A tryptophan on one of the target's helices is the most distinctive residue of the site studied here, where helical leucines lie beside the edge of a β-strand. The target was a DUF2591 domain-containing protein from Burkholderia, and the binder an 86-residue miniprotein. All structures were computed, and every effect on binding was judged from a modelled interface rather than measured.

Target sequence: MPPMRTDDLDSRELDYWTARALARDDLPIAFVALEPALVVTFSNGTAARMDARFAPSSRWADATDVLDRLIDVRSARDAHGTLSCVATFDADGTACAAREGHGSGPNLRTALLRAFVRARFGDEVEAMPGEPHVVRHGKLTRHEQGEPIPPHGPRDAEPEPNTIGSLPRQ

Starting binder: MAKIKIPASKEKFDEFEEIFEELLEDIDDNGEVNLYINLYDDDGEDGEDVEIEISSGGRNKINLLKLMALVEKLVEKGFDVDLYLD

The predicted pose of the binder on its target:
């Protein structure tokens, strides 16, 4: 499948790559469903919801984790009405330097999410896979149609004592 | 602390004051966020930078969703907006 330019991402493709950009490389992220909207399980629980619809391109409430990483953004609208932004994000809480990205779009949310994806993955990304899968260490592990998605969390054993873990369905 | 900076625009200054009153309702503040407006004049010329500074005990005290709604409304009204988070 041909790669997509980051500034061409919208809707589910933008949501997908935003989720990929939020995920830590050392923790799995599961895409439980891709249609009609993404259902994503973030491991580690860094404010991401487990097994939840994830549509930051459609609503700010789903972009909270992106905003938590935001350091600055500068925005401007050009003569054609296209909004552009340049934004700096805390990459992942490591000792790595903050990363800058730029994006454009019809509104601030779209431009900012594109900047976030570009800050991590650059000007192009692979096409979104067509079937449910898990990403771990940057590699996709495809699941047979209908197979269970692996358990969330960084530990094989967990019970997390404070897991209300049968977590809120959203 | 958060700081919103709107680059100079003389023709937009009166419009900003009108928008500012509307936008305060979108920042639901129980007294923990203070807004300051700084205006610059160049010597002998009207160059105006509008700067909104939101002060708190840290970015954890700022409702980021409401802040982004404010920034988004400013952008939709035609302002170039810079946002800096501490």
């Amino acid at each position: 499948m041909p790669p997509m330019r980051t500034d061409d991402l919208d809707s589910r493709e933008l949501d997908y790559w935003t989720a990929r950009a939020l995920a830590r490389d050392d923790l799995p992220i599961a895409f439980v469903a891709l249609e009609p909207a993404l259902v994503v399980t973030f491991s580690n629980g860094t404010a991401a919801r487990m097994d939840a619809r994830f549509a930051p391109s459609s609503r700010w409430a789903d972009a909270t984790d992106v905003l938590d990483r935001l350091i600055d953004v500068r925005s401007a609208r050009d003569a054609h009405g296209t909004l552009s932004c340049v934004a700096t994000f805390d990459a992942d809480g490591t000792a790595c330097a903050a990363r800058e990205g730029h994006g454009s779009g019809p509104n601030l949310r779209t431009a900012l999410l594109r900047a976030f994806v570009r800050a991590r993955f650059g000007d192009e990304v692979e096409a979104m896979p067509g079937e449910p899968h898990v990403v771990r260490h940057g590699k996709l592990t495809r699941h047979e149609q209908g197979e269970p998605i692996p358990p969330h969390g960084p530990r094989d054993a967990e019970p997390e004592p404070n897991t209300i873990g049968s977590l809120p369905r959203q | 602390m958060a700081k919103i900076k709107i680059p100079a625009s003389k023709e937009k200054f009166d419009e900003f004051e009108e928008i500012f009153e509307e936008l305060l309702e979108d920042i639901d503040d129980n007294g923990e966020v203070n807004l300051y407006i700084n205006l610059y004049d160049d010597d002998g010329e009207d160059g105006e930078d509008v700067e909104i500074e939101i002060s708190s005990g840290g970015r954890n005290k700022i409702n980021l969703l409401k802040l982004m709604a404010l920034v988004e409304k400013l952008v939709e009204k035609g302002f170039d907006v810079d946002l800096y988070l501490d």

In the starting model, the binder's second helix lay against target W60, L67 and L108. Its fourth strand paired with the target's strand through backbone hydrogen bonds from binder V81, L83 and L85 to target S75, V73 and I71, respectively. Each step was made on, and compared with, the best design so far, called the reference.

## Step 1: D82→S

Binder D82, in the fourth strand, rested against target R74. With serine there, predicted affinity was seemingly higher, and the variant became the reference. S82 touched the same arginine, so the contacts did not explain the gain. Serine generally suits a β-strand better than aspartate, which may have helped.

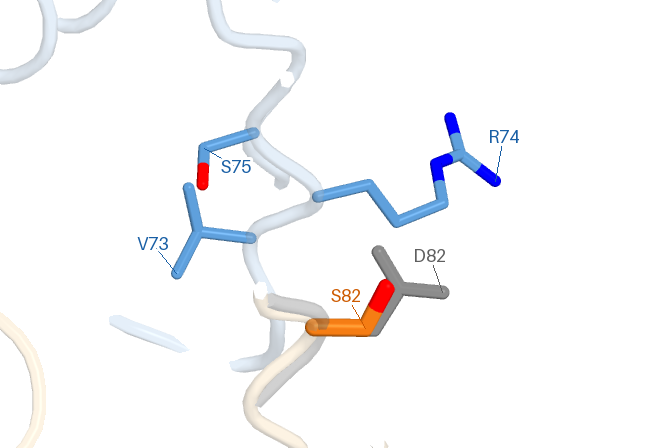
D82→S beside target V73, R74 and S75, with the old side chain gray, the new one orange and target residues blue. In every panel, a dashed line is a polar contact in that particular model; the text goes by what most predictions agree on, which may be fewer bonds.

## Step 2: R59→K

Binder R59, in a loop, had no lasting contact with the target. For the lysine variant, computed affinity stayed about level, and the change was not kept. K59 also stayed clear of the target, so exchanging one positive side chain for another probably mattered little.

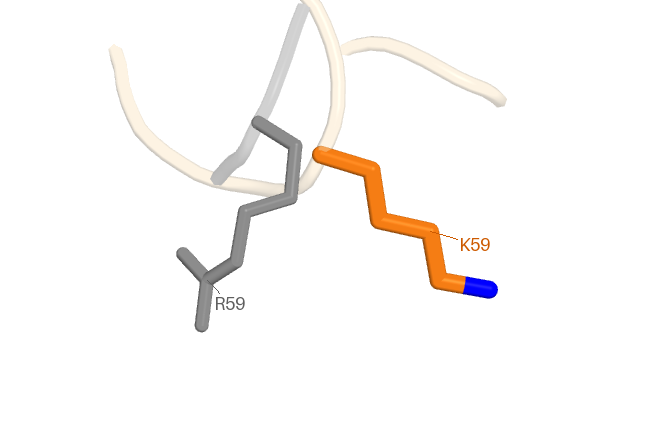
R59→K, with no target residue near enough to draw.

## Step 3: L85→V

Binder L85, in the fourth strand, lay against target L70 and hydrogen-bonded to the backbone of I71. In a word, the prediction for valine was worse, and leucine stayed. V85 preserved both interactions, but binder L65 lost target A61 and binder D80 lost A76, while binder E72 gained L108. The shorter side chain may have filled the space beside L70 less well and shifted the binder.

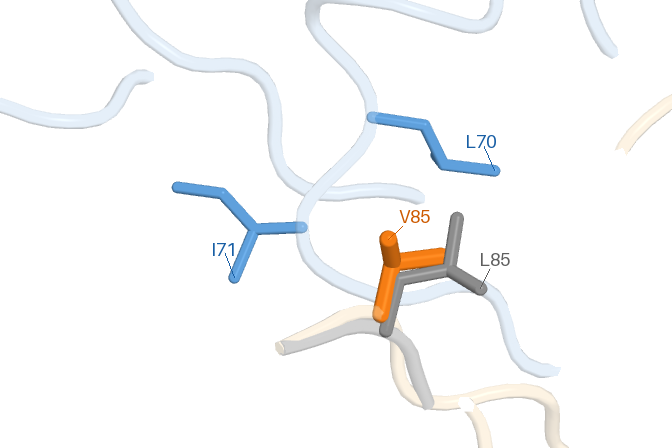
L85→V with target L70 and I71.

## Step 4: M68→G

Binder M68, in the second helix, reached both target W60 and L67. The glycine variant appeared to have far lower predicted affinity and was discarded. It could not be placed confidently on the target. Glycine removes the nonpolar side chain that spanned those residues and also destabilizes helices, and either effect could have been responsible.

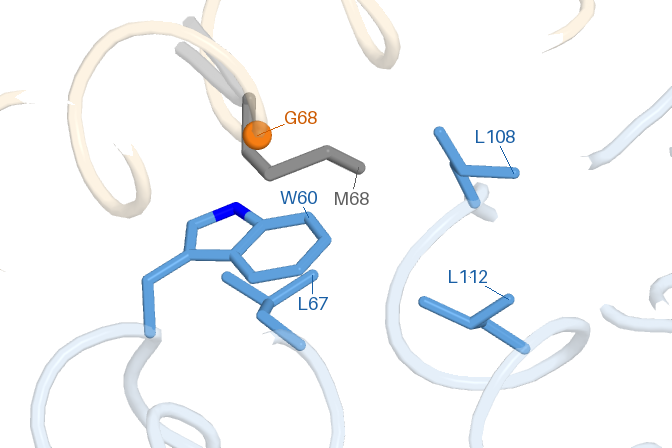
M68→G with target W60, L67, L108 and L112.

## Step 5: D80→Q

Binder D80, in the loop before the fourth strand, touched target A76. With glutamine, modelled affinity held roughly steady, and the reference stood. Q80 still touched A76. Binder M68 and E72 gained target L108 and binder V75 gained S75, while binder E72 lost a salt bridge to R109 and S82 left R74. These shifts may have offset one another, and the charge at position 80 seemed dispensable.

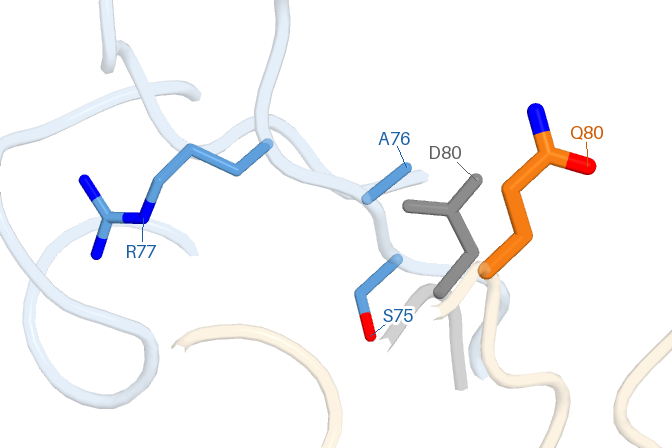
D80→Q with target S75, A76 and R77.

## Step 6: E76→D

Binder E76, in the second helix, only grazed target R77. The computed verdict on aspartate was neutral, so glutamate remained. D76 formed a salt bridge with R77, but binder E72 moved from target W60 toward L108, among other shifts. An ion pair at the rim competes with water, which may explain why this one brought no net benefit.

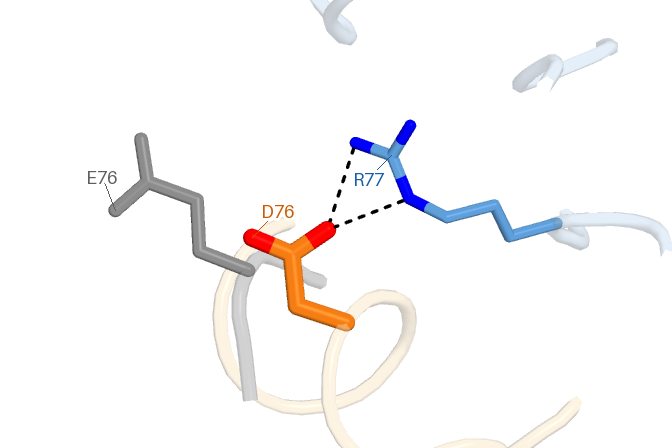
E76→D with target R77.

## Step 7: E72→K

Binder E72, in the second helix, lay against target W60, hydrogen-bonded to it and formed a salt bridge with R109. Predicted affinity seemed far lower with lysine, and the change was dropped. The binder adopted a different pose, with K72 touching target L67 and pairing with D68. Reversing the charge near R109 probably disfavored the original arrangement, and the new salt bridge did not compensate.

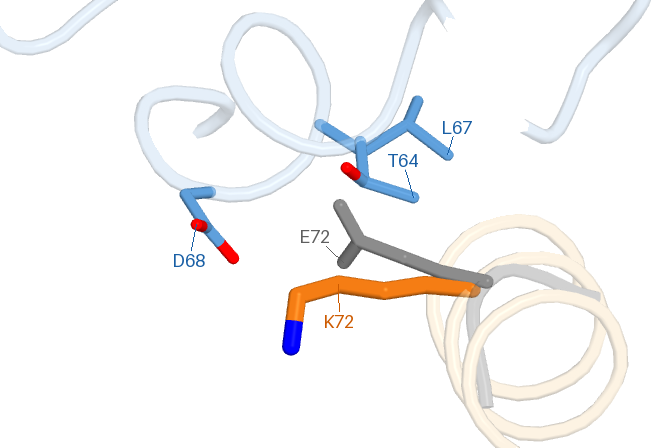
E72→K with target T64, L67 and D68.

## Step 8: V71→E

Binder V71, also in the second helix, sat against target L108. For the glutamate variant, computed affinity fell steeply, and valine was retained. No reliable pose emerged. Pressing a carboxylate against leucine would strip away its water without supplying a polar partner, a likely reason for the loss.

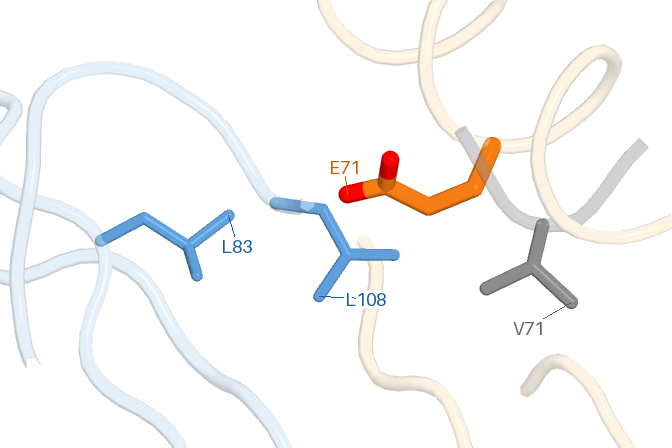
V71→E with target L83 and L108.

## Step 9: E72→D + L83→I + L85→V

Binder E72 engaged target W60 and R109, while binder L83 and L85 paired with the target's strand and touched V73 and L70, respectively. Summed up, the prediction was worse, and none of the three was kept. The strand contacts survived and D72 still bonded to W60, but the R109 salt bridge disappeared, as did the contact of binder V71 with target L108. L85→V had been unfavorable alone and could account for the decline, so the other two changes could not be judged.

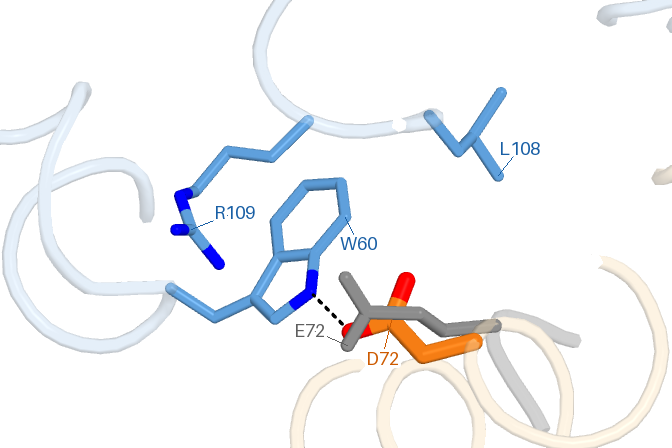
E72→D with target W60, L108 and R109.

## Step 10: D29→P + N63→L + A69→F

Binder D29 lay in a loop, and N63 and A69 in the second helix; none made a persistent target contact. This variant's predicted affinity was apparently higher, and it became the reference with all three changes. Only F69 reached the target, settling against W60. Binder E72 left W60 for L108, bonding to its backbone, binder K61 gained a salt bridge to target D68, and binder L65 lost A61. Aromatic packing on the tryptophan is a plausible cause, but no change was tested alone, and P29 or L63 may have acted through the binder's fold.

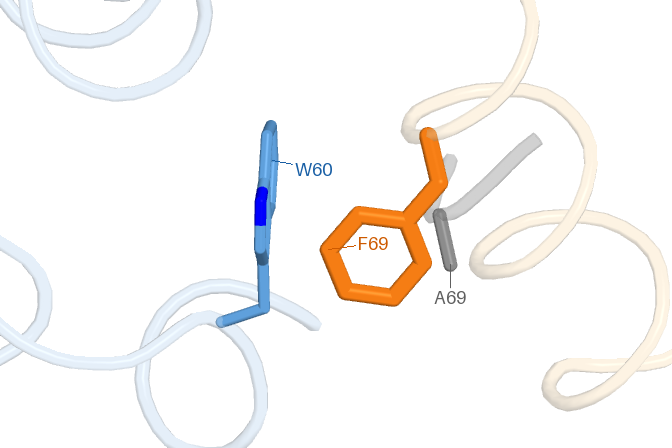
A69→F with target W60.

## Step 11: N30→I

Binder N30, in the loop beside the new proline, had no regular contact with the target. With isoleucine, modelled affinity fell, and asparagine stayed. I30 made no contact either, although the salt bridge from binder K61 to target D68 was lost. The cause was presumably indirect, perhaps because asparagine tolerates loop conformations that β-branched isoleucine resists.

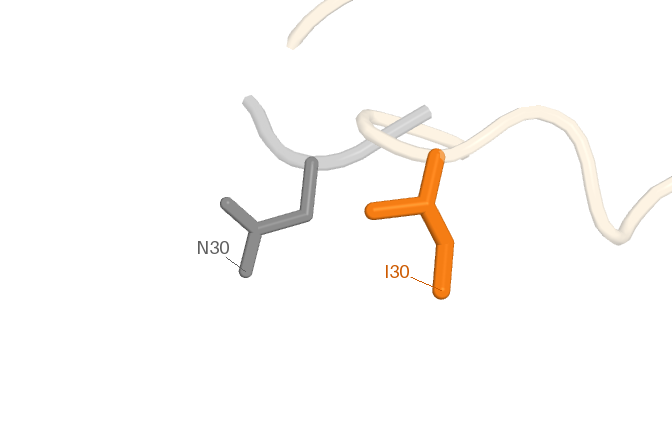
N30→I, with no target residue within drawing distance.

## Step 12: I27→V

Binder I27, in the first helix, lay outside the interface. The predicted effect of valine was best described as neutral, and it was not adopted. V27 likewise stayed off the target. Binder E72 regained W60 and S82 regained R74 without evident benefit, suggesting that these contacts were not decisive.

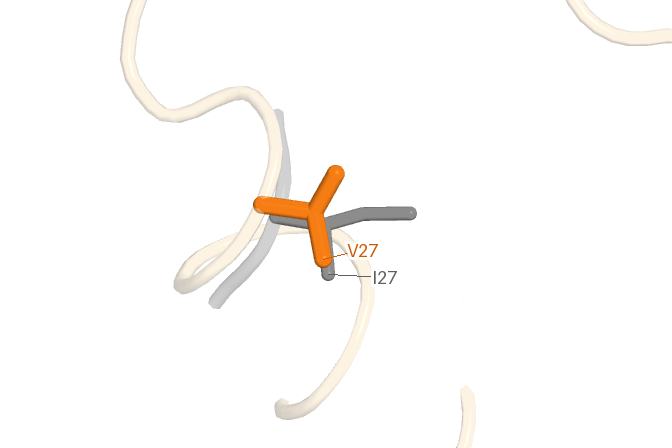
I27→V, with no target residue close enough to show.

## Step 13: L65→I

In the reference, binder L65 in the second helix touched target W60 and T64. The isoleucine variant seemed to have higher computed affinity and became the reference. I65 kept W60 but no longer touched T64, so added contact was not the explanation. Its different branching may have fitted the tryptophan better alongside binder F69.

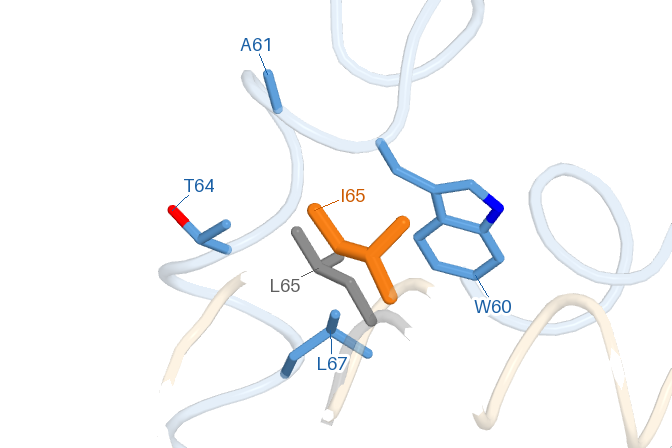
L65→I with target W60, A61, T64 and L67.

## Step 14: G78→Y

Binder G78, in the loop after the second helix, just brushed target R77. For the tyrosine variant, predicted affinity dropped sharply, and glycine was kept. The complex could no longer be modelled with confidence. Glycines at helix ends often take backbone angles that other residues resist, so tyrosine may have distorted the turn or crowded R77.

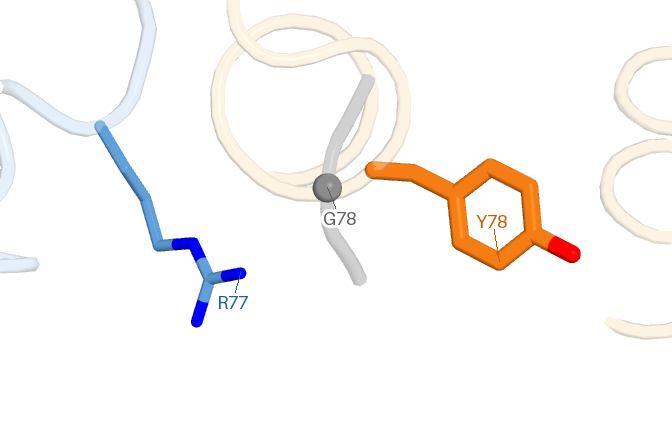
G78→Y with target R77.

## Step 15: L83→K

Binder L83, in the fourth strand, lay against target V73 and hydrogen-bonded to its backbone. The prediction for lysine came out far worse, and the change was rejected. No dependable placement was found. Lysine can make the same backbone bonds, so the likelier problem was a charge buried against the nonpolar valine.

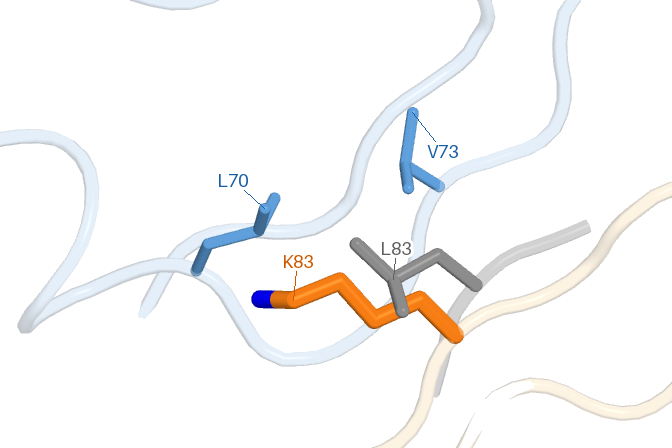
L83→K with target L70 and V73.

## The design and the site

The best design was that of step 13, carrying D29→P + N63→L + L65→I + A69→F + D82→S. Its interface was modelled confidently, and its predicted affinity was far above that of the start.

Final binder: MAKIKIPASKEKFDEFEEIFEELLEDIDPNGEVNLYINLYDDDGEDGEDVEIEISSGGRNKILLIKLMFLVEKLVEKGFDVSLYLD

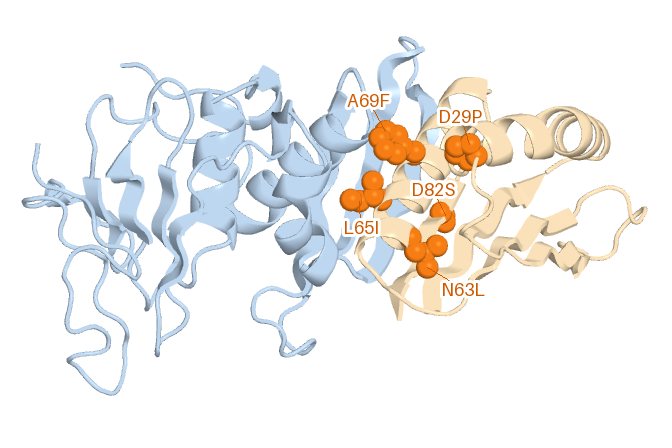
The final complex, with the target pale blue, the binder pale orange and side chains that differ from the start as orange spheres.

The predictions favored a nonpolar helix face joined to a paired strand. On the helix, binder I65, M68 and F69 gathered around target W60, with isoleucine preferred to leucine at 65 and phenylalanine supported only as part of a group. Binder L64 and M68 covered target L67, M68 and V71 covered L108, and V75 reached target L83. Position 72 did best as glutamate, which finally bonded to the backbone of target L108. On the strand, binder positions 81, 83 and 85 supplied the backbone pairing, with leucines at 83 and 85 against target V73 and L70, and serine preferred to aspartate at 82.

The predictions argued against glutamate at binder position 71, lysine at 72 or 83, glycine at 68 and a shorter side chain at 85. They also favored leaving the binder's loop residues N30 and G78 in place, while an extra salt bridge at the rim offered no expected gain.